# Design review: an antibody Fv against RelE

The target is the bacterial addiction module toxin RelE: MYQIFRTTSFKKDYKKLSQKNKNILKELIIKLANNETLEEKYKDHKLIGDYLGCRECHVKPDLLLIYRIDNQVLELALVRIGNHSDLF

The starting Fv, with heavy (HC) and light (LC) chains each numbered sequentially: VH: QVQLVQSGAEVKKPGSSVKVSCKASGGSFSDNVMSWVRQAPGQGLEYLGYILPVFDATRYNQKFKGRVTITADKSTSTAYMELSSLRSEDTAVYYCARAKDNRRSYDPLAYWGQGTMVTVSS VL: DVVMTQSPLSLPVTLGQPASISCRSSQSLLLSKGIHLLYWFQQRPGQSPRRLIYKVSNRDSGVPDRFSGSGSGTDFTLKISRVEAEDVGVYYCMQDIKPIGTFGQGTKLEIK

Computed backbone of the complex, before any changes:
Amino acid sequence: MYQIFRTTSFKKDYKKLSQKNKNILKELIIKLANNETLEEKYKDHKLIGDYLGCRECHVKPDLLLIYRIDNQVLELALVRIGNHSDLF
Amino acid sequence: QVQLVQSGAEVKKPGSSVKVSCKASGGSFSDNVMSWVRQAPGQGLEYLGYILPVFDATRYNQKFKGRVTITADKSTSTAYMELSSLRSEDTAVYYCARAKDNRRSYDPLAYWGQGTMVTVSS
Amino acid sequence: DVVMTQSPLSLPVTLGQPASISCRSSQSLLLSKGIHLLYWFQQRPGQSPRRLIYKVSNRDSGVPDRFSGSGSGTDFTLKISRVEAEDVGVYYCMQDIKPIGTFGQGTKLEIK
Repeated sequence: MYQIFRTTSFKKDYKKLSQKNKNILKELIIKLANNETLEEKYKDHKLIGDYLGCRECHVKPDLLLIYRIDNQVLELALVRIGNHSDLF
Repeated sequence: QVQLVQSGAEVKKPGSSVKVSCKASGGSFSDNVMSWVRQAPGQGLEYLGYILPVFDATRYNQKFKGRVTITADKSTSTAYMELSSLRSEDTAVYYCARAKDNRRSYDPLAYWGQGTMVTVSS
Repeated sequence: DVVMTQSPLSLPVTLGQPASISCRSSQSLLLSKGIHLLYWFQQRPGQSPRRLIYKVSNRDSGVPDRFSGSGSGTDFTLKISRVEAEDVGVYYCMQDIKPIGTFGQGTKLEIK
């Protein structure tokens, strides 16, 4: 099971979320922290450019989580959360 | 270092509930998973579940589904485990445990509380 | 639903002799290349459990170097090169690859 690390940007992004979206997000965070295989609907994939080394998945169609895994220390870093126009 | 201090021993009747507390000192509370493990007398270790306090996110062993509730109070750095509908087979020592908070290794169950004996008898 | 099976369950050992405990999992514990989520715990009589070994072979701080762990995939071993009196207790392996972690049955180490 991975330990969570939250970036300053993620903390700011998270505060803007509705309670409904916070509840949906926490279900996905638990899956990621437990290294569960994500269903295809999450469209999980690697990022390039400014987010090199990170992954993106769709918490829901209009809500994206940017995260990073470090298996050496068992860390799940939560980098950003928001819609595409806010993150890119 | 992280210290985990649990509430005192309890004696309960079948059908009642028990709520065990675990106060953490040292290190971050909100970002660290707090786990609960029990051990019946003369038996092995059994994982109950955990909480990630920052998200109020919980996961439970399906064996205890519906009877275990894990909560956290970030303001007091205290986690709670409540077990309802107690049976004699719930007689056990209940432990809280967590990983180190040093970003070198987050491997689980590095620090353990002293344990809380819960006795269920008629 | 990962089942952890320890062998032996009872291990009487002569003081100063080596001891070996086997742990087998019903599924691979591989997280990523070279990393398996397999842990060893010691519980001395009347005490809380203590983590000895994390990720198969890494000793925790304060664990004597007579303790070593090895293995991969589904087969893992804890070895004590020379058993001392303070090593009496029960030893557990645990997996953390699946939610929720699961423990082996325990191996009770005794001095004969």

All structures and binding outcomes here are computed predictions, not measurements.

## CDR-H1 and CDR-H2 around target Arg6

Step 1 is HC p.Asp31Ser/HC p.Val33Thr/LC p.Asp96Leu. HC Asp31 forms a salt bridge with target Arg6, while HC Val33 and LC Asp96 touch target Met1, the aspartate also through hydrogen bonds. Adding these swaps should make binding far weaker. HC Thr33 keeps its contact, but the salt bridge disappears and LC Leu96 lets go of the target. Either polar loss could be responsible.

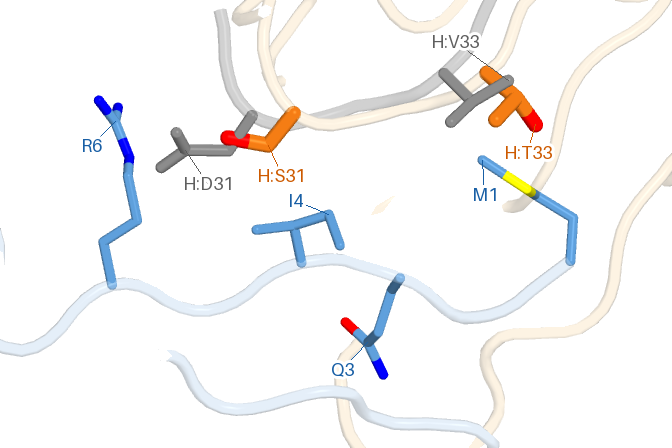
HC p.Asp31Ser/HC p.Val33Thr near target Met1 and Arg6, with old side chains gray, new ones orange and target residues blue. Here and below, any dashes link polar atoms that lie close in one sampled model; the text goes by what most predictions agree on, which may be fewer bonds.

Step 2, HC p.Phe55Trp, enlarges a ring nestled among target Arg6, Phe10, Tyr14, Ile29 and Leu78. With it applied, predicted binding is greatly reduced. The complex cannot be placed reliably; tryptophan may be too bulky for this mostly hydrophobic pocket.

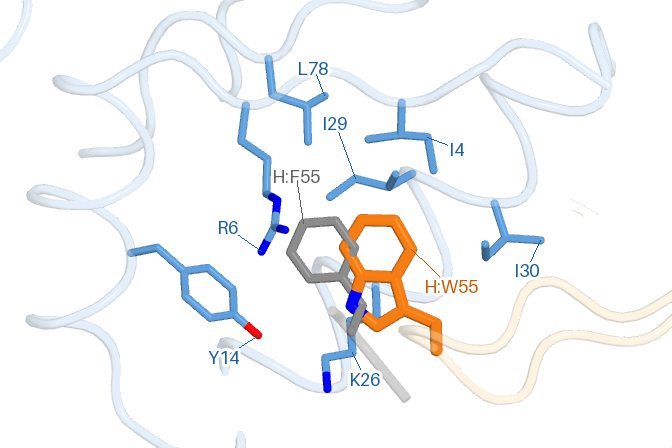
HC p.Phe55Trp with target Arg6, Tyr14, Ile29 and Leu78.

Step 3, HC p.Val54Leu, lengthens a side chain resting on target Arg6. Its modelled affinity, set against the running best, comes out far behind. No dependable structure emerges, so crowding beside the arginine is only a guess.

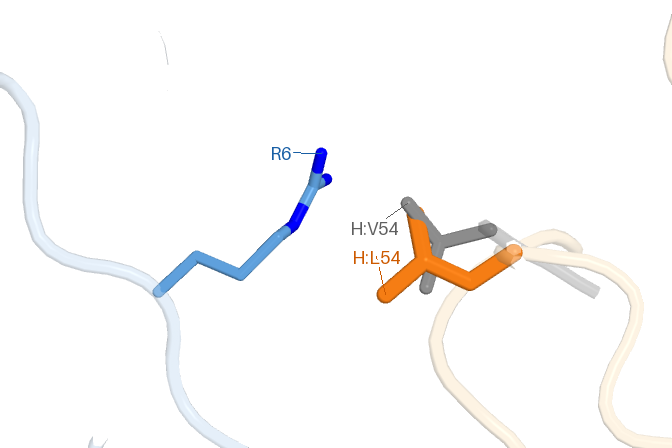
HC p.Val54Leu beside target Arg6.

## Target Asn71 to Glu75 and the Arg6 site

Step 4 is HC p.Arg103Glu/LC p.Ser32Gly/LC p.Leu37Phe. The old residues respectively graze target Val73, hydrogen-bond to target Asn71 and lean on target Leu74. The predicted grip neither tightens nor loosens appreciably, and the swaps are dropped. LC Phe37 still meets target Leu74 and the Asn71 bond goes, perhaps offset by new salt bridges to target Lys26 and Glu27.

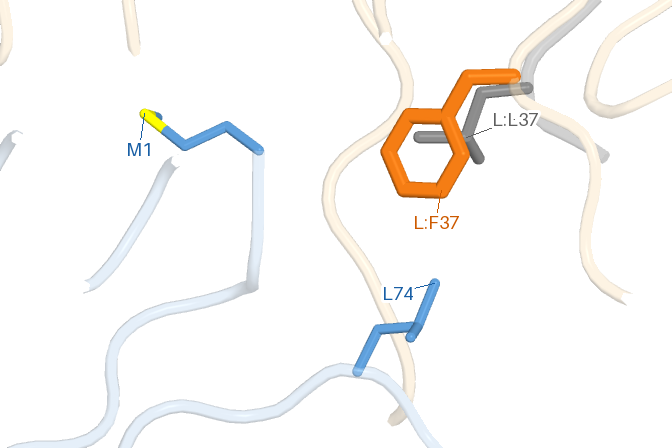
LC p.Leu37Phe near target Met1 and Leu74, with the old binder overlaid on the new pose.

Step 5 is HC p.Asp31Glu/HC p.Phe55Met/HC p.Tyr106Ile. It alters the partner of target Arg6, the pocket ring, and a tyrosine touching target Gln3, Val73, Leu74 and Glu75. Once these are introduced, the computed interaction weakens sharply. The geometry is uncertain, and no single swap can be blamed.

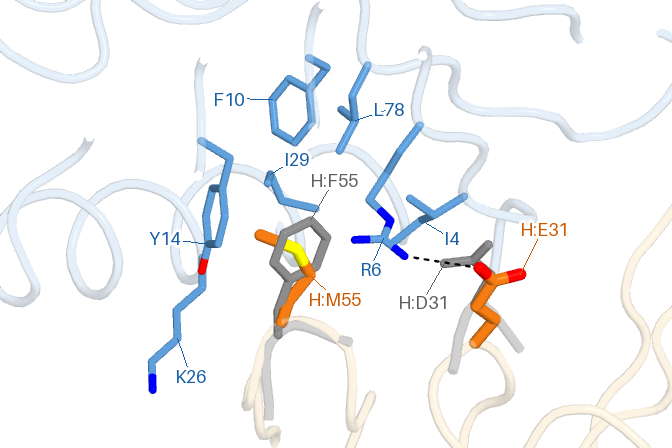
HC p.Asp31Glu/HC p.Phe55Met with target Arg6, Phe10 and Tyr14.

Step 6, HC p.Asp31Asn, removes the charge facing target Arg6 while keeping the shape. This binder is expected to engage the target less tightly than the running best does. A hydrogen bond replaces the salt bridge, suggesting that the charge itself matters.

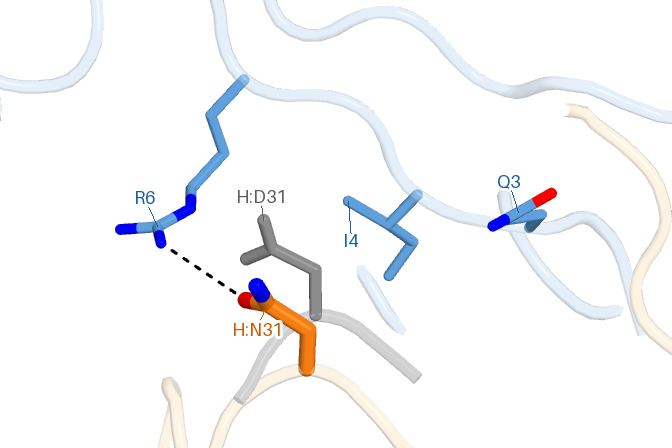
HC p.Asp31Asn with target Gln3, Ile4 and Arg6.

Step 7 is HC p.Phe55Met/LC p.Ile35His/LC p.Asp96Arg, replacing the pocket ring, an isoleucine against target Asn71 and Gln72, and the aspartate holding target Met1. Adding these should make binding much weaker. No pose is trustworthy, though losing the ring and bringing a positive charge toward the target's amino terminus are both plausible costs.

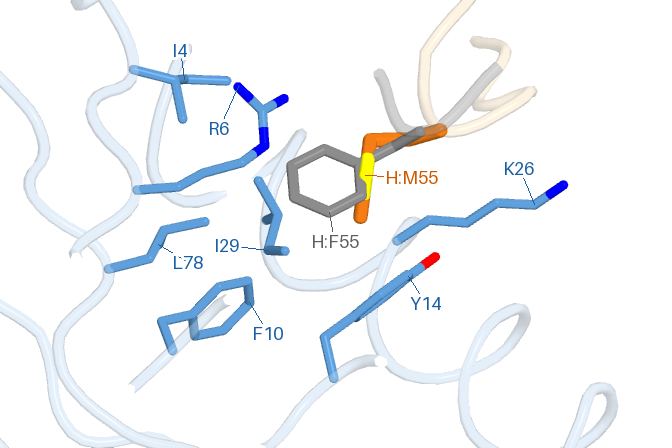
HC p.Phe55Met among target Phe10, Tyr14, Ile29 and Leu78.

Step 8 is HC p.Asp31Asn/HC p.Ser105Tyr/LC p.Pro99Ala. The aspartate pairs with target Arg6, the serine brushes target Val73, and the proline lies against target Asn34 and Glu36. With these applied, modelled binding is severely reduced. The drop exceeds step 6, hinting that the added swaps contribute, but the structure is too uncertain to show how.

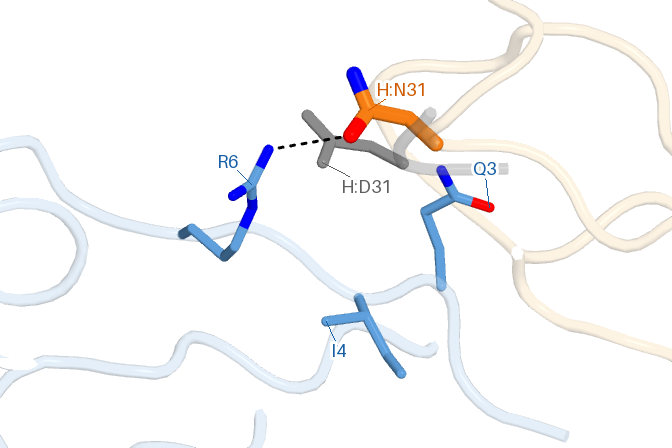
HC p.Asp31Asn near target Gln3, Ile4 and Arg6.

## CDR-H2 along the target helix

Step 9, HC p.Ala57Val, adds bulk where alanine touches target Lys26 and Ile30. Predicted affinity comes out about even with the running best, which is still the starting design. Valine keeps only the Ile30 contact, while HC Phe55 picks up target Lys26, possibly compensating.

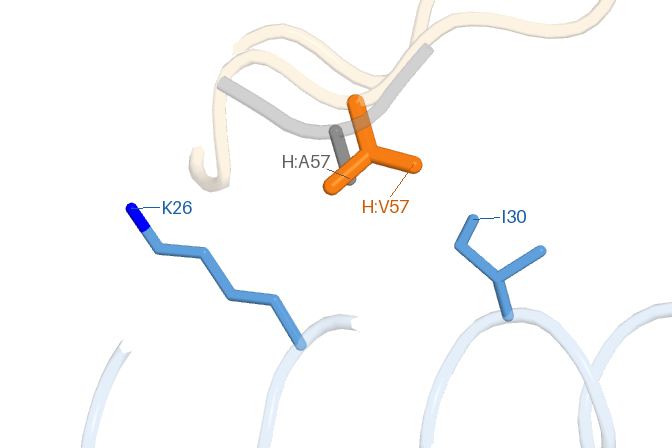
HC p.Ala57Val beside target Lys26 and Ile30.

## CDR-L1 at the target's amino terminus

Step 10, LC p.Leu31Phe, changes a leucine touching target Tyr2, Asn35 and Asn71. The modelled grip tightens, and this variant becomes the running best. Phenylalanine keeps target Tyr2 and Asn35, leaves Asn71, and reaches Met1, Asn34 and Leu74. A broad, flat ring probably spans these converging segments better than leucine can.

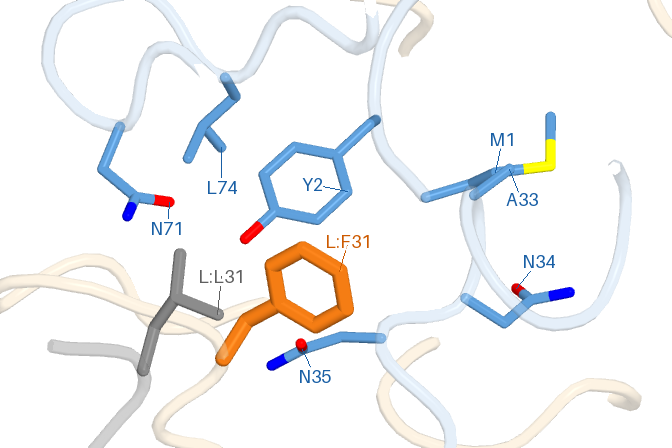
LC p.Leu31Phe with target Met1, Tyr2, Asn34, Asn35 and Leu74.

Step 11 is HC p.Ser105Arg/LC p.Phe31Leu/LC p.Gly34Asn. It removes that ring, a serine skimming target Gln3 and Val73, and a glycine with no stable contact. This binder is predicted to engage less tightly than the running best. LC Leu31 retains only target Leu74, so the lost ring is the likeliest cause, though it is not isolated here.

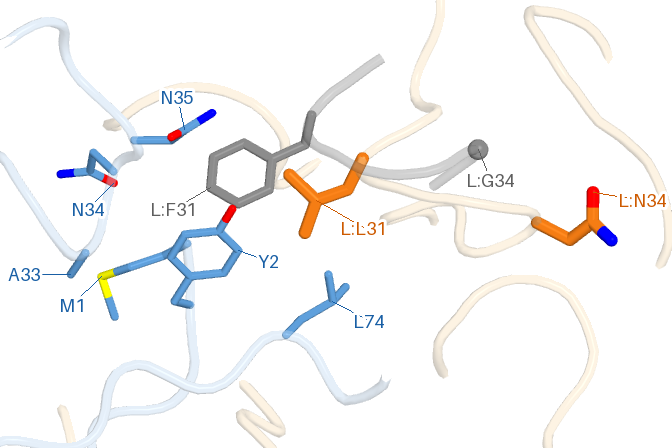
LC p.Phe31Leu/LC p.Gly34Asn with target Tyr2, Asn35 and Leu74.

Step 12 is HC p.Asp31Asn/LC p.Phe31Leu/LC p.Val56Ala, changing the partner of target Arg6, the same ring, and a valine without lasting target contact. Once these are introduced, the computed interaction weakens greatly. HC Asn31 offers only a hydrogen bond and LC Leu31 only glancing contacts, so two penalties probably accumulate.

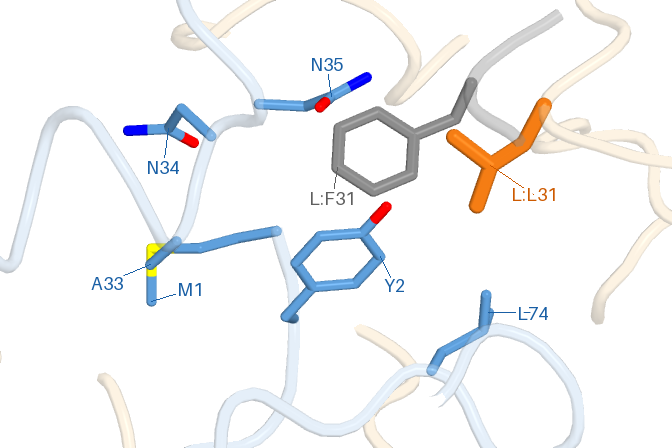
LC p.Phe31Leu with target Met1, Tyr2, Asn35 and Leu74.

## CDR-H3 and its companion loops

Step 13 is HC p.Leu52Ile/HC p.Arg104Tyr/LC p.Pro99Ala. In the running best all three make only faint contact: the leucine with target Ile4 and Ile30, the arginine with target Val73, and the proline with target Asn34 and Glu36. Adding these should make binding little different. HC Tyr104 settles against target Val73, apparently without net benefit.

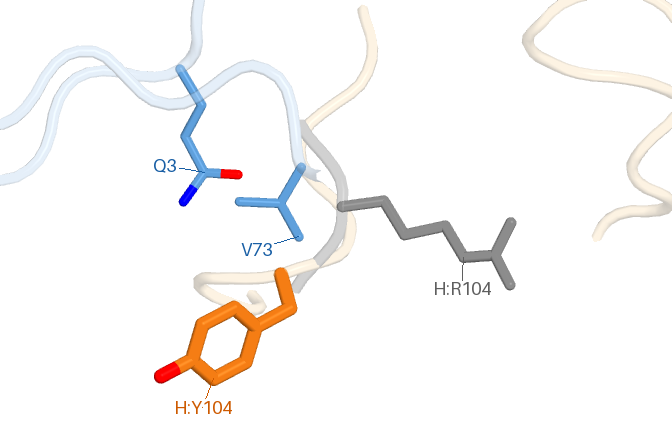
HC p.Arg104Tyr near target Gln3 and Val73.

Step 14, HC p.Asn102Ser/HC p.Arg104Tyr/LC p.Pro99Ala, repeats two of those swaps and shortens an asparagine grazing target Gln3. With these applied, predicted binding is roughly maintained. The tyrosine again meets target Val73 and the others stay marginal, suggesting a tolerant rim. Neither this set nor the previous one is kept.

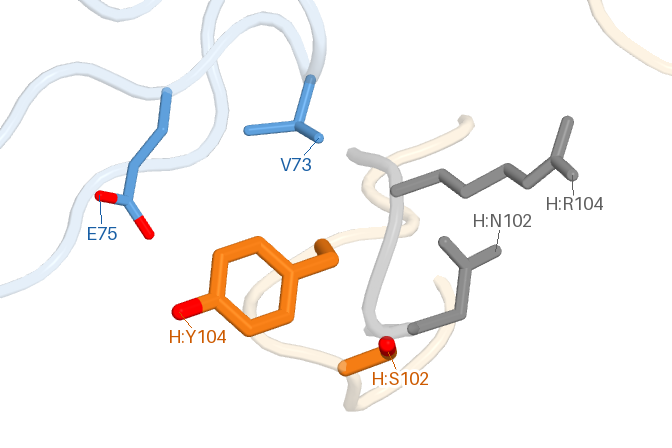
HC p.Asn102Ser/HC p.Arg104Tyr with target Val73 and Glu75.

Step 15 is HC p.Ser105Met/LC p.Phe31Trp/LC p.Pro99Asn. The serine and proline hardly reach the target, whereas the phenylalanine covers the patch around target Tyr2. Computed affinity comes out ahead, making this the running best. LC Trp31 keeps the same partners, HC Met105 and HC Arg104 close onto target Val73, and LC Asn99 stays peripheral. The wider ring or the added nonpolar contact may help, but the credit cannot be divided.

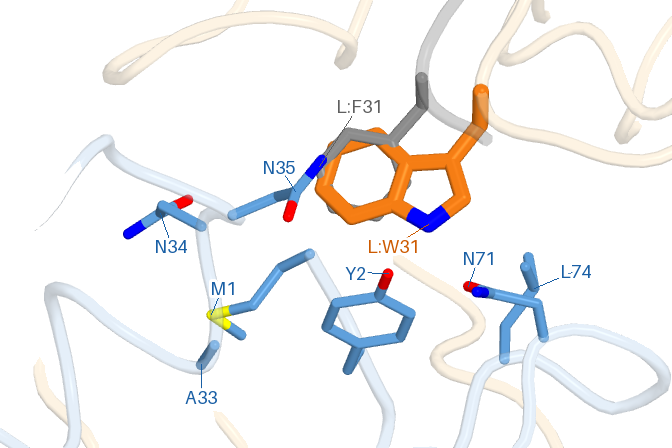
LC p.Phe31Trp with target Met1, Tyr2, Asn34, Asn35 and Leu74.

Step 16 is HC p.Leu52Trp/HC p.Arg104Gln/LC p.Lys33Ser. The leucine brushes target Ile4, the arginine rests on target Val73, and the lysine skims target Gln72. This binder is expected to engage far less tightly than the running best. Yet HC Trp52 reaches target Met1 and Ile4, HC Gln104 keeps target Val73, and LC Ser33 hydrogen-bonds to the backbone of target Asn71. These contacts do not explain the loss.

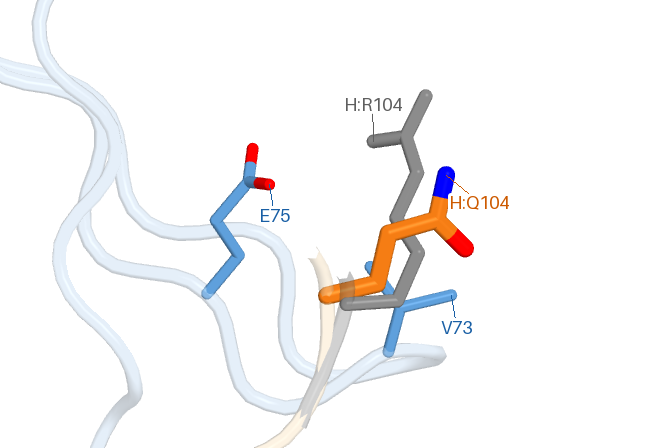
HC p.Arg104Gln near target Val73 and Glu75.

## The interface as a whole

The overall best comes from step 15. It differs from the start by HC p.Ser105Met/LC p.Leu31Trp/LC p.Pro99Asn and is predicted to bind far better, with a confidently modelled interface.

Its sequence: VH: QVQLVQSGAEVKKPGSSVKVSCKASGGSFSDNVMSWVRQAPGQGLEYLGYILPVFDATRYNQKFKGRVTITADKSTSTAYMELSSLRSEDTAVYYCARAKDNRRMYDPLAYWGQGTMVTVSS VL: DVVMTQSPLSLPVTLGQPASISCRSSQSLLWSKGIHLLYWFQQRPGQSPRRLIYKVSNRDSGVPDRFSGSGSGTDFTLKISRVEAEDVGVYYCMQDIKNIGTFGQGTKLEIK

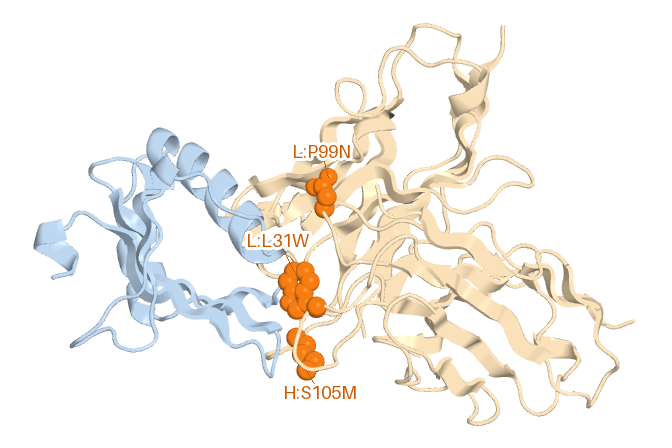
The final complex, with the target pale blue, the binder pale orange and side chains that differ from the start as orange spheres.

The predictions favor a large aromatic at LC 31, spanning target Met1, Tyr2, Asn34, Asn35 and Leu74. They also favor aspartate at HC 31 and compact valine at HC 54 near target Arg6, with phenylalanine at HC 55 in the neighboring hydrophobic pocket. LC Asp96 seems worth keeping and HC Met105 may help at target Val73, although neither position is tested alone. HC Tyr50, HC Asp56 and HC Arg59, never varied, supply polar contacts to target Asn34, Lys26 and Glu36 respectively.

HC 57, HC 102 to 104 and LC 99 appear to accept some variation. The predictions argue against neutralizing HC Asp31, enlarging HC Val54 or HC Phe55, and returning LC 31 to leucine. Tryptophan at HC 52 also deserves caution, since the variant carrying it gains contacts yet loses predicted affinity.